Nanobody variants against a DM2 domain-containing protein

The starting design was a nanobody (VHH) that sat with its three CDRs and one framework face against a largely helical surface of a DM2 domain-containing protein from Erythrobacteraceae. All structures and binding effects described here were computed, and none was measured.

Target sequence, possibly one domain of the protein: MAGKNNALQKPVNVSSELQAVIGVATATRAQVTSKVWEYIKANGLQDSKDKRQINPDAKLGAVVGKDQLSMFKMTAAVSKHLS

Starting nanobody: EVQLVESGGGLVQPGGSLRLSCTTSTSIFRKLDVGWYRQAPGKQRELVASIFDDGSTDYADSMKGRFTISRDNARNTVFLEMNNLTTEDTAVYYCNAMYLSGGEPRGSYWGQGTQVTVSS

The two are predicted to dock like this:
């Protein structure tokens, strides 16, 4: 049963760059976050010494930039690709 | 399941201050890392500040000196203290909590947001 965080349960459109990462053209913001983390885990993109830091590959880098960034800064960058 | 509730938003005049709260009842609060974000109408969501489970903090450069993030583990609450507010700070403010157990992302949780309006 869905229903909590109703403002965040609305589907949003996903940019073409972010679609390359998460595989869908629409999703809720919660789903986007979950799918981005699935991608990160599947591709080993967490820093080995600080798991809160992300080292982007080429696909994720098109969304969040190429440099290492915190998981919270990544979330902000991903949000720019949602409309 | 972690539910976050933001509060403390409202209408304030330029130069004013507000203190936002992000509260949860979860037993794992002490293990959560929390970020405050905001989104103005027609603009993209941006990070304001983050606080980690060890109490360390990080701020967006544009927020330094005006905003303070803190946590109170006894009350399961993260605060965002906002000073010297301008109309540019008008936005819905959201908290996001992340749970990493042994470095493994176990969950990401969002609140519903609280409206902050800075207007004369």

Numbering runs sequentially along each chain and follows no antibody scheme. Target F72 lay among binder D33, Y37, L47, S50, F52 and M98, with Y37 also hydrogen bonding to its backbone. Binder D33 and D53 formed salt bridges with target R52, and binder D58 with target K73. CDR3 reached across target W37, K41, Q46, K51 and M71. A script chose the edits, all in the binder, and each variant was compared with its parent, the best design at that point.

D33→E + D58→V ranked far lower than the starting design. In CDR1, D33 had touched target M71 and F72 as well as R52, while D58 in CDR2 had paired with target K73. Glutamate lengthens one acid and valine removes the other, but the variant could not be placed reliably, so its contacts were unknown.

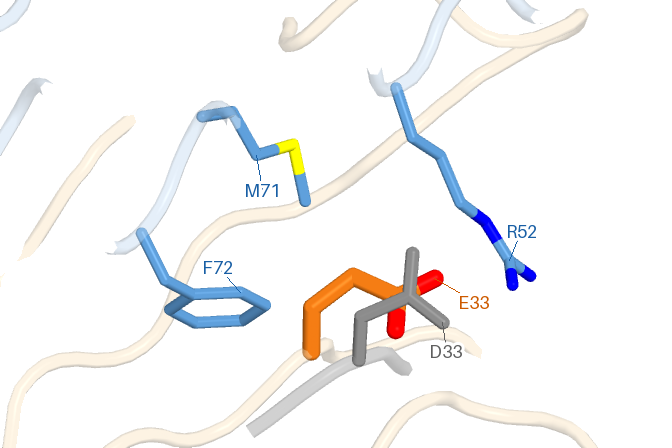
D33→E beside target R52, M71 and F72, with the old side chain gray, the new one orange and target residues blue. Dashes in these pictures mark polar contacts in a single prediction; the text counts only contacts that most of the models share.

G35→N + S50→Y came out far behind in the prediction and gave no dependable pose. G35 in CDR1 had grazed target F72, and S50 in CDR2 had rested against it. Enlarging both may have filled the space that the target's ring needed.

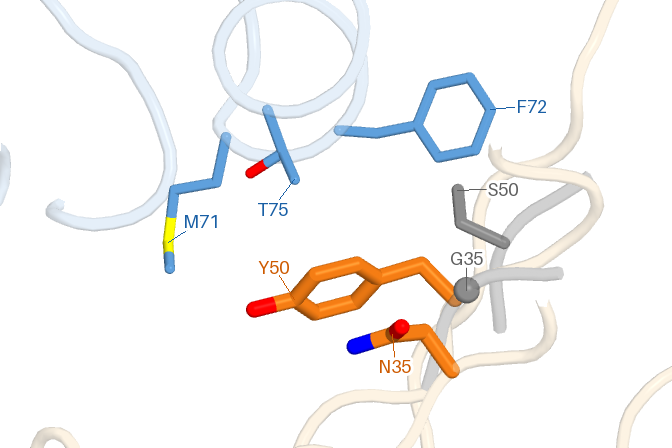
S50→Y and G35→N with target M71, F72 and T75.

S50→L + F52→H + N96→Y + L100→F ranked worse. L50 and the enlarged CDR3 residue Y96 both met target F72, and F100 kept leucine's contacts with target K51, R52 and M71. In CDR2, however, H52 held only target R52 and lost F72. Binder D33 also left target M71, and D58 lost its salt bridge. Reshaping the hollow around F72 may have disturbed its edges.

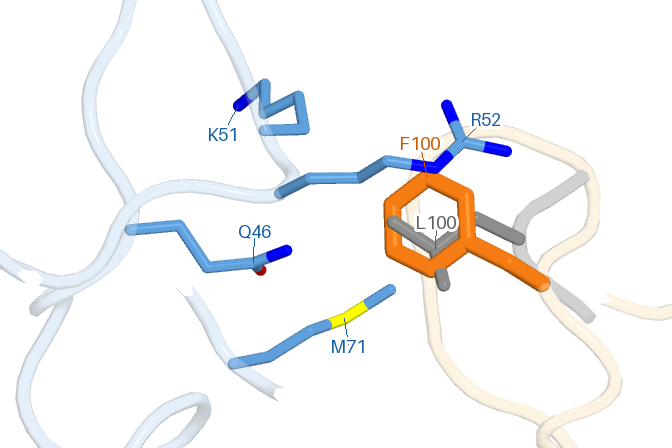
L100→F among target Q46, K51, R52 and M71.

With D33→L + G35→Y + F52→Q + D58→Y, predicted affinity fell sharply. The edits removed acids facing target R52 and K73, took an aromatic ring away from target F72 and put bulk at the nearby glycine. No trustworthy structure emerged to show which mattered.

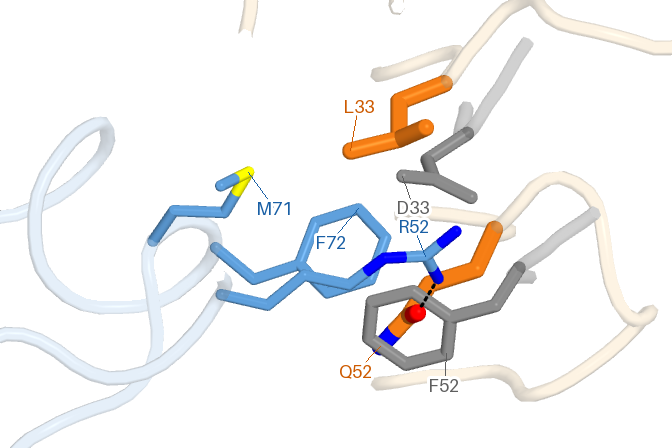
D33→L and F52→Q near target R52, M71 and F72.

D33→S + D58→E ranked higher and became the parent. S33 kept only the contact with target F72, but binder D54 took up a salt bridge with target R52, and binder F52 reached target M71. The longer E58 retained the bridge to target K73, lay against that lysine and hydrogen bonded to target S70. Either the extra room at 33 or the extra reach at 58 could have helped.

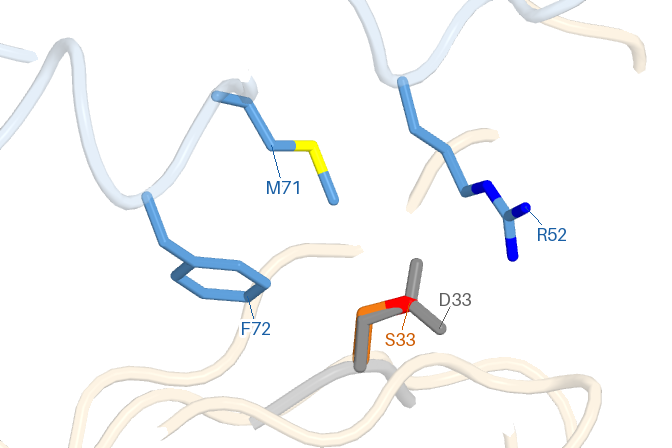
D33→S next to target R52, M71 and F72.

L100→R + G103→A, both in CDR3, was predicted to destabilize the complex. R100 lost leucine's hydrophobic contact with target M71 and brought a positive charge close to target R52, a probable repulsion. A103 lacked glycine's backbone hydrogen bond to target Q46, although binder S101 supplied one instead. Binder P105 also parted from target K41.

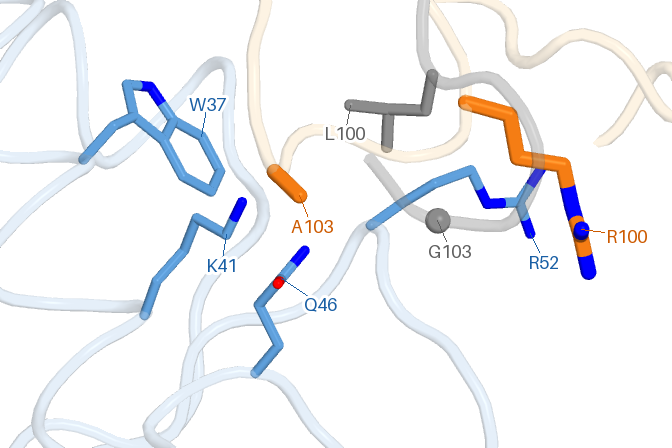
L100→R and G103→A with target W37, K41, Q46 and R52, the old binder overlaid on the new pose.

Predicted affinity rose with E58→D + P105→L, and both edits were carried forward. D58 kept just the salt bridge to target K73. In CDR3, L105 touched target W37, where proline had touched both W37 and K41, and binder L100 lost target M71. These losses did not explain the gain, though leucine may have suited the tryptophan surface better.

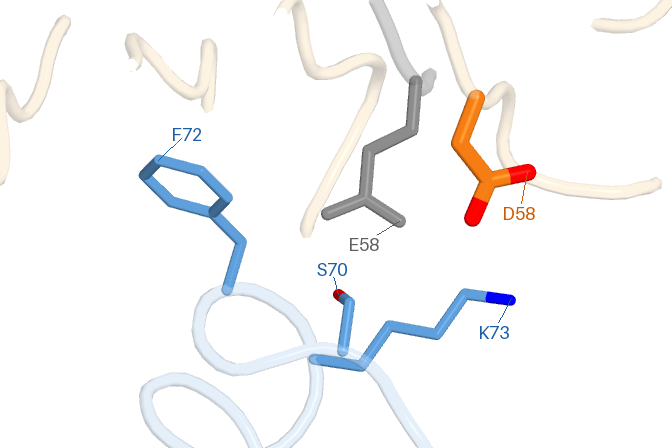
E58→D alongside target S70, F72 and K73.

S50→V + N96→F ranked lower. V50 met target F72 as serine had, while F96 pressed against target F72 and T75, where asparagine had only brushed F72. Binder Q44 regained a hydrogen bond to target K80 and L100 returned to target M71, but binder R45 approached the like-charged target R29. More hydrophobic bulk around F72 seemed to crowd the site.

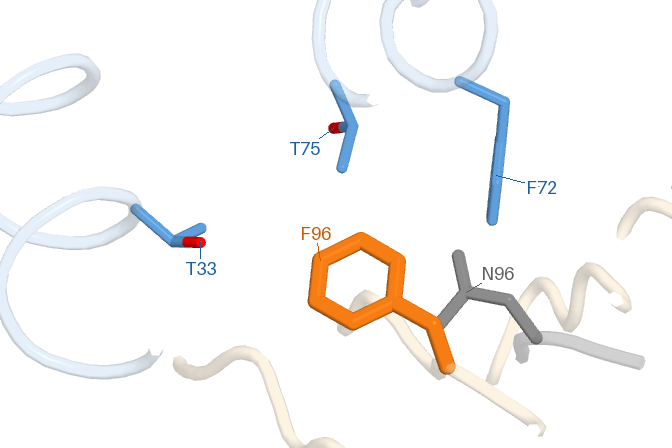
N96→F with target T33, F72 and T75.

D54→Q + N96→W was predicted to destabilize the complex strongly. In CDR2, Q54 reduced a salt bridge with target R52 to a hydrogen bond. W96 contacted target F72 and T75, while binder Y37 lost its packing against F72 and R45 moved against target R29. The indole may have wedged apart an existing fit.

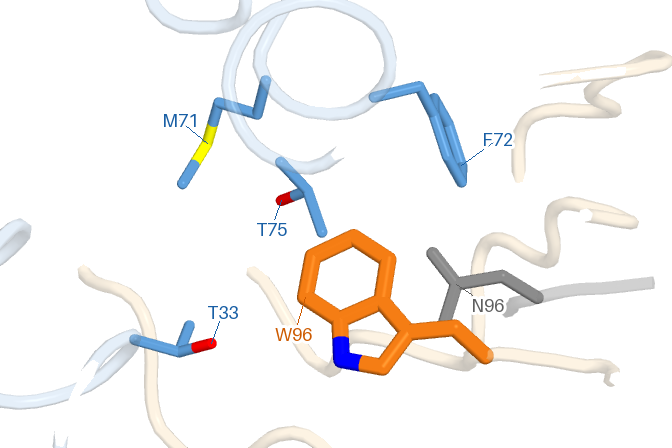
N96→W amid target T33, M71, F72 and T75.

G35→S + S50→L + F52→L + N96→R ranked far worse, and its placement was uncertain. All four positions had bordered target F72. Three grew, one of them gaining a charge, and the fourth lost its aromatic ring, which plausibly left a poor pocket for a phenylalanine.

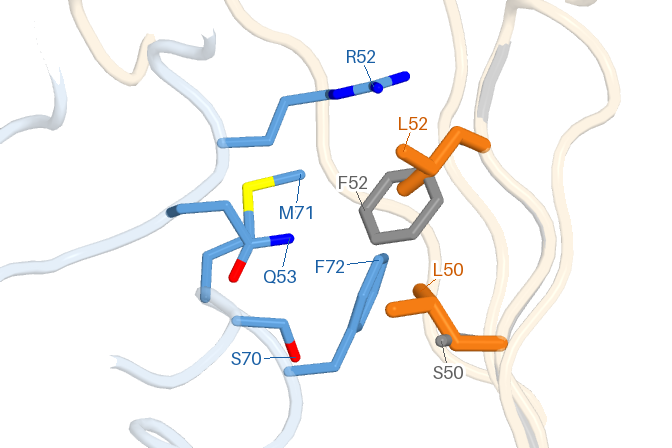
F52→L and S50→L near target R52, M71 and F72, the variant overlaid on the earlier design's pose.

S56→L + D58→E + E104→Y + L105→F came out ahead in the prediction and became the parent. L56 in CDR2 stayed at the fringe of target R52, and E58 recovered its hydrogen bond to target S70 and its packing against K73. In CDR3, Y104 remained against target K41 without the former salt bridge, F105 covered target T33 as well as W37, and L100 traded target W37 for M71. The broader aromatic cover may have helped, although no edit was isolated.

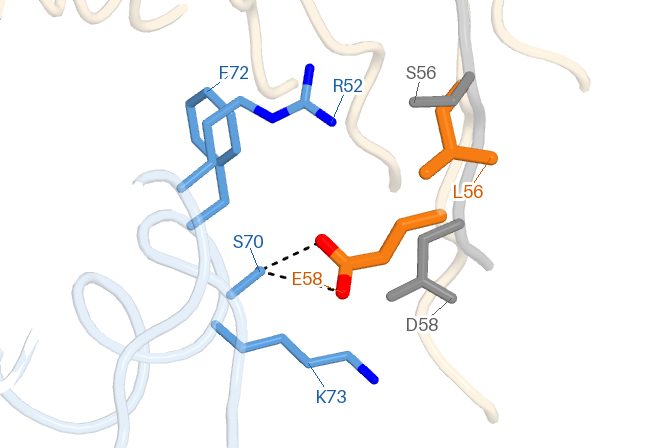
D58→E and S56→L with target R52, S70, F72 and K73.

S33→Y + F52→Y brought a large fall in predicted affinity. Y33 extended beyond target F72 to R52 and M71, but Y52 lost M71. Binder L100 came away from target K51 and R52, and Y37 stopped packing against target F72. The large ring at 33 appeared to gain contacts at its neighbors' expense.

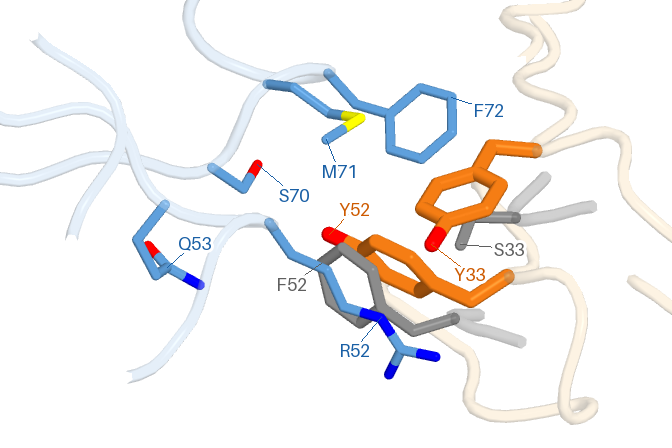
F52→Y and S33→Y facing target R52, M71 and F72.

G35→F + L100→I ranked far lower, and the nanobody shifted on the target. F35 only skimmed target T75, while I100 touched target W37 and M71 in place of leucine's K51, R52 and M71. Binder S33 and Y37 lost their hold on target F72, including the backbone hydrogen bond. As with the other replacements of G35, lack of room was a likely cause.

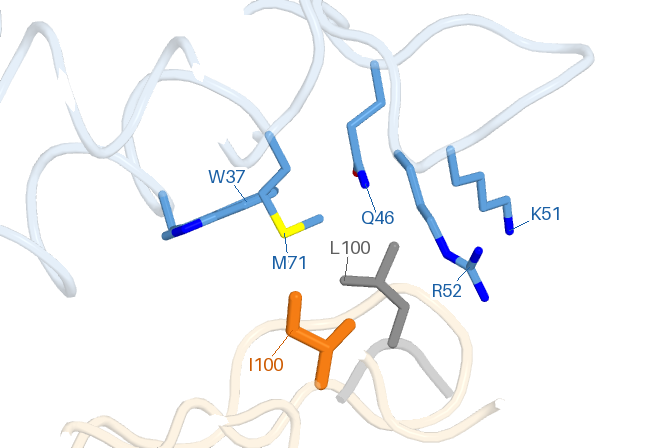
L100→I among target W37, Q46, K51, R52 and M71.

S33→K + F52→G finished far behind the parent in the prediction. K33 reached target M71 as well as F72 but set its positive charge beside target R52. G52 gave up the ring that had spanned all three. In CDR3, L100 lost target K51 and R52, and Y104 lost target K41. Repulsion and an emptied pocket wall could both have contributed.

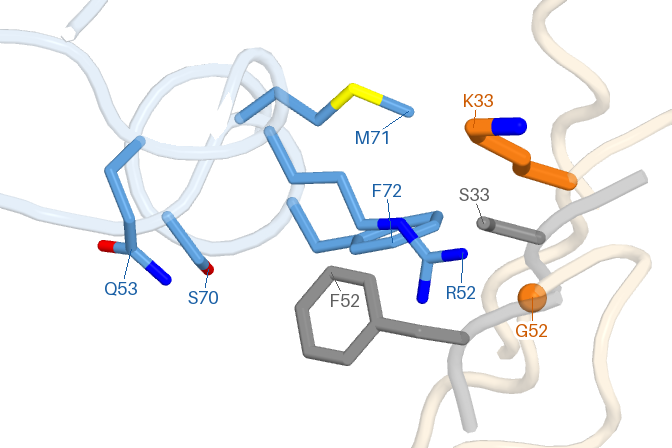
S33→K and F52→G beside target R52, M71 and F72.

D54→Y + G103→R ranked about level with the parent, which was retained. Y54 exchanged the salt bridge to target R52 for packing against target D50 and R52, plus a hydrogen bond to D50. R103 preserved the backbone hydrogen bond to target Q46 and added contact with target K51. Both positions may have been tolerant, or their effects may have cancelled.

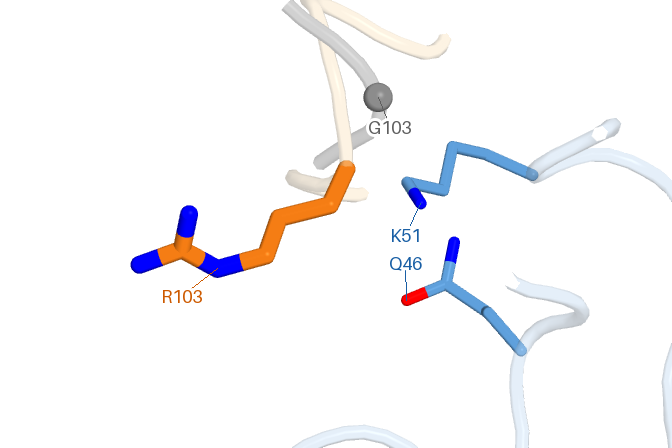
G103→R with target Q46 and K51.

Predicted affinity fell with E58→V + G103→E. V58 made no lasting contact, forfeiting glutamate's links to target S70 and K73. E103 lay against target K51 without a salt bridge, and the backbone bond to target Q46 disappeared. Losing these polar links was a plausible explanation.

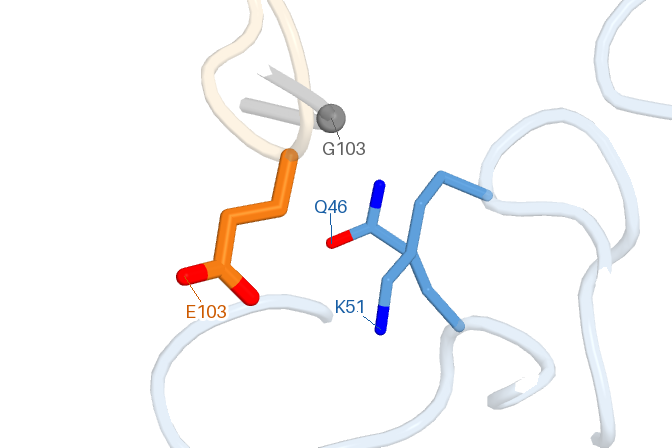
G103→E with target Q46 and K51.

M98→I + L100→M left the ranking essentially unchanged, and the parent stayed. I98 met target M71 and F72 as methionine had, while M100 kept target K51 and M71 but lost R52. This stretch of CDR3 appeared to accept an exchange of similarly sized hydrophobic side chains.

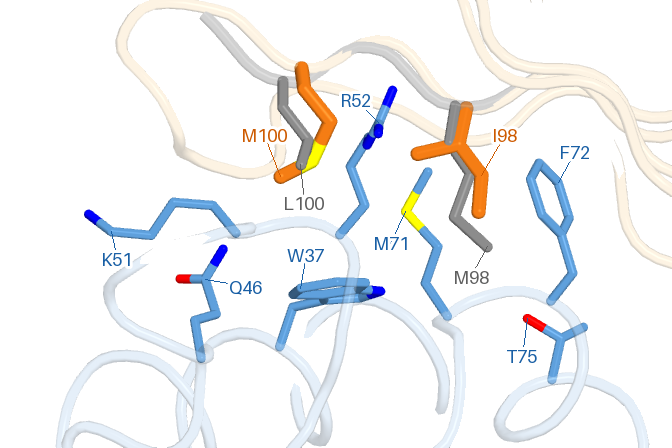
L100→M and M98→I near target K51, R52, M71 and F72.

F52→D + F105→L ranked worse. D52 gained a salt bridge to target R52 but lost target M71 and F72, and binder Y37 no longer packed against F72. L105 kept target W37 and let go of T33. The new charge pair apparently could not make up for the lost aromatic surfaces.

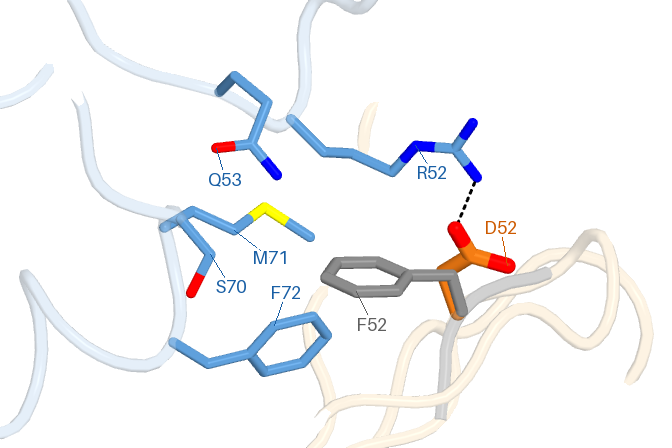
F52→D amid target R52, Q53, S70, M71 and F72.

F52→W + L56→I + M98→I + S108→W was predicted to destabilize the complex greatly. I56 and I98 kept their predecessors' contacts, while W52 lost target M71. In CDR3, W108 spread over target T33, W37, M74 and T75, where serine had scarcely reached T33. The binder moved, losing E58's packing against target K73 and L100's against target K51 and R52. One or both tryptophans may have pushed it out of position.

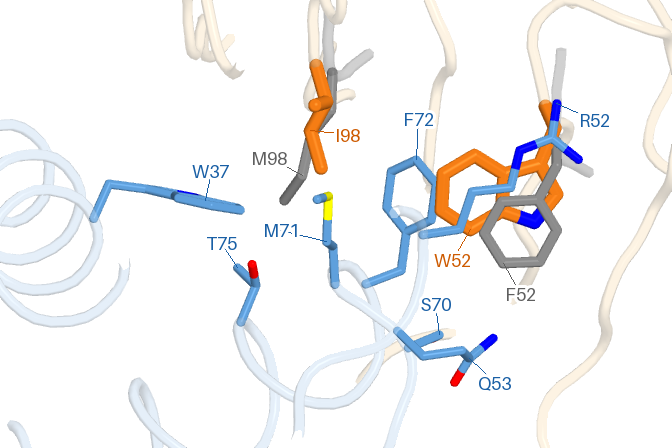
F52→W and M98→I with target W37, R52, M71 and F72.

The best design overall was the one produced by S56→L + D58→E + E104→Y + L105→F. It differed from the start by D33→S + S56→L + D58→E + E104→Y + P105→F, ranked far higher and had a confidently predicted interface.

Final nanobody: EVQLVESGGGLVQPGGSLRLSCTTSTSIFRKLSVGWYRQAPGKQRELVASIFDDGLTEYADSMKGRFTISRDNARNTVFLEMNNLTTEDTAVYYCNAMYLSGGYFRGSYWGQGTQVTVSS

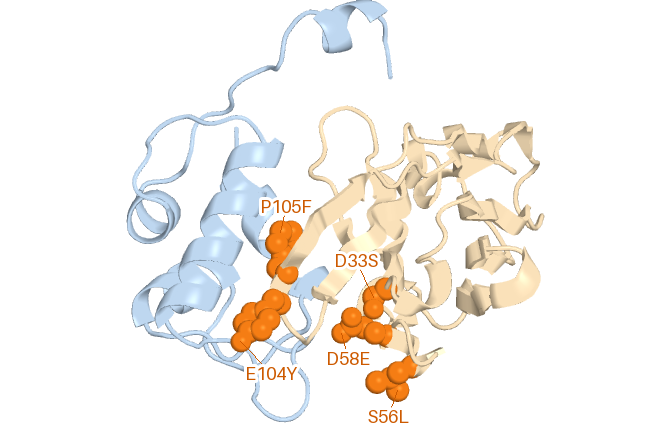
The final complex, with the target pale blue, the binder pale orange and side chains that differ from the start as orange spheres.

Above all, the predictions favored a binder that enclosed target F72 without crowding it. Binder Y37, L47, F52 and M98 supplied hydrophobic walls, Y37 bonded to the target backbone, and small side chains at S33, G35, S50 and N96 left room. Every variant that replaced F52 or enlarged 33, 35, 50 or 96 ranked lower, although each carried more than one edit.

Around that pocket, the favored designs met target R52 with acids at binder 53 and 54, the latter apparently replaceable, and target K73 with either aspartate or glutamate at 58. In CDR3 they had aliphatic side chains at 98 and 100 near target M71 and a backbone hydrogen bond from 103 to target Q46. The best added aromatic rings at 104 and 105 over target K41, W37 and T33. The predictions argued against positive charge beside target R52, removal of the acid at 58, and bulky side chains that won new contacts by displacing existing ones.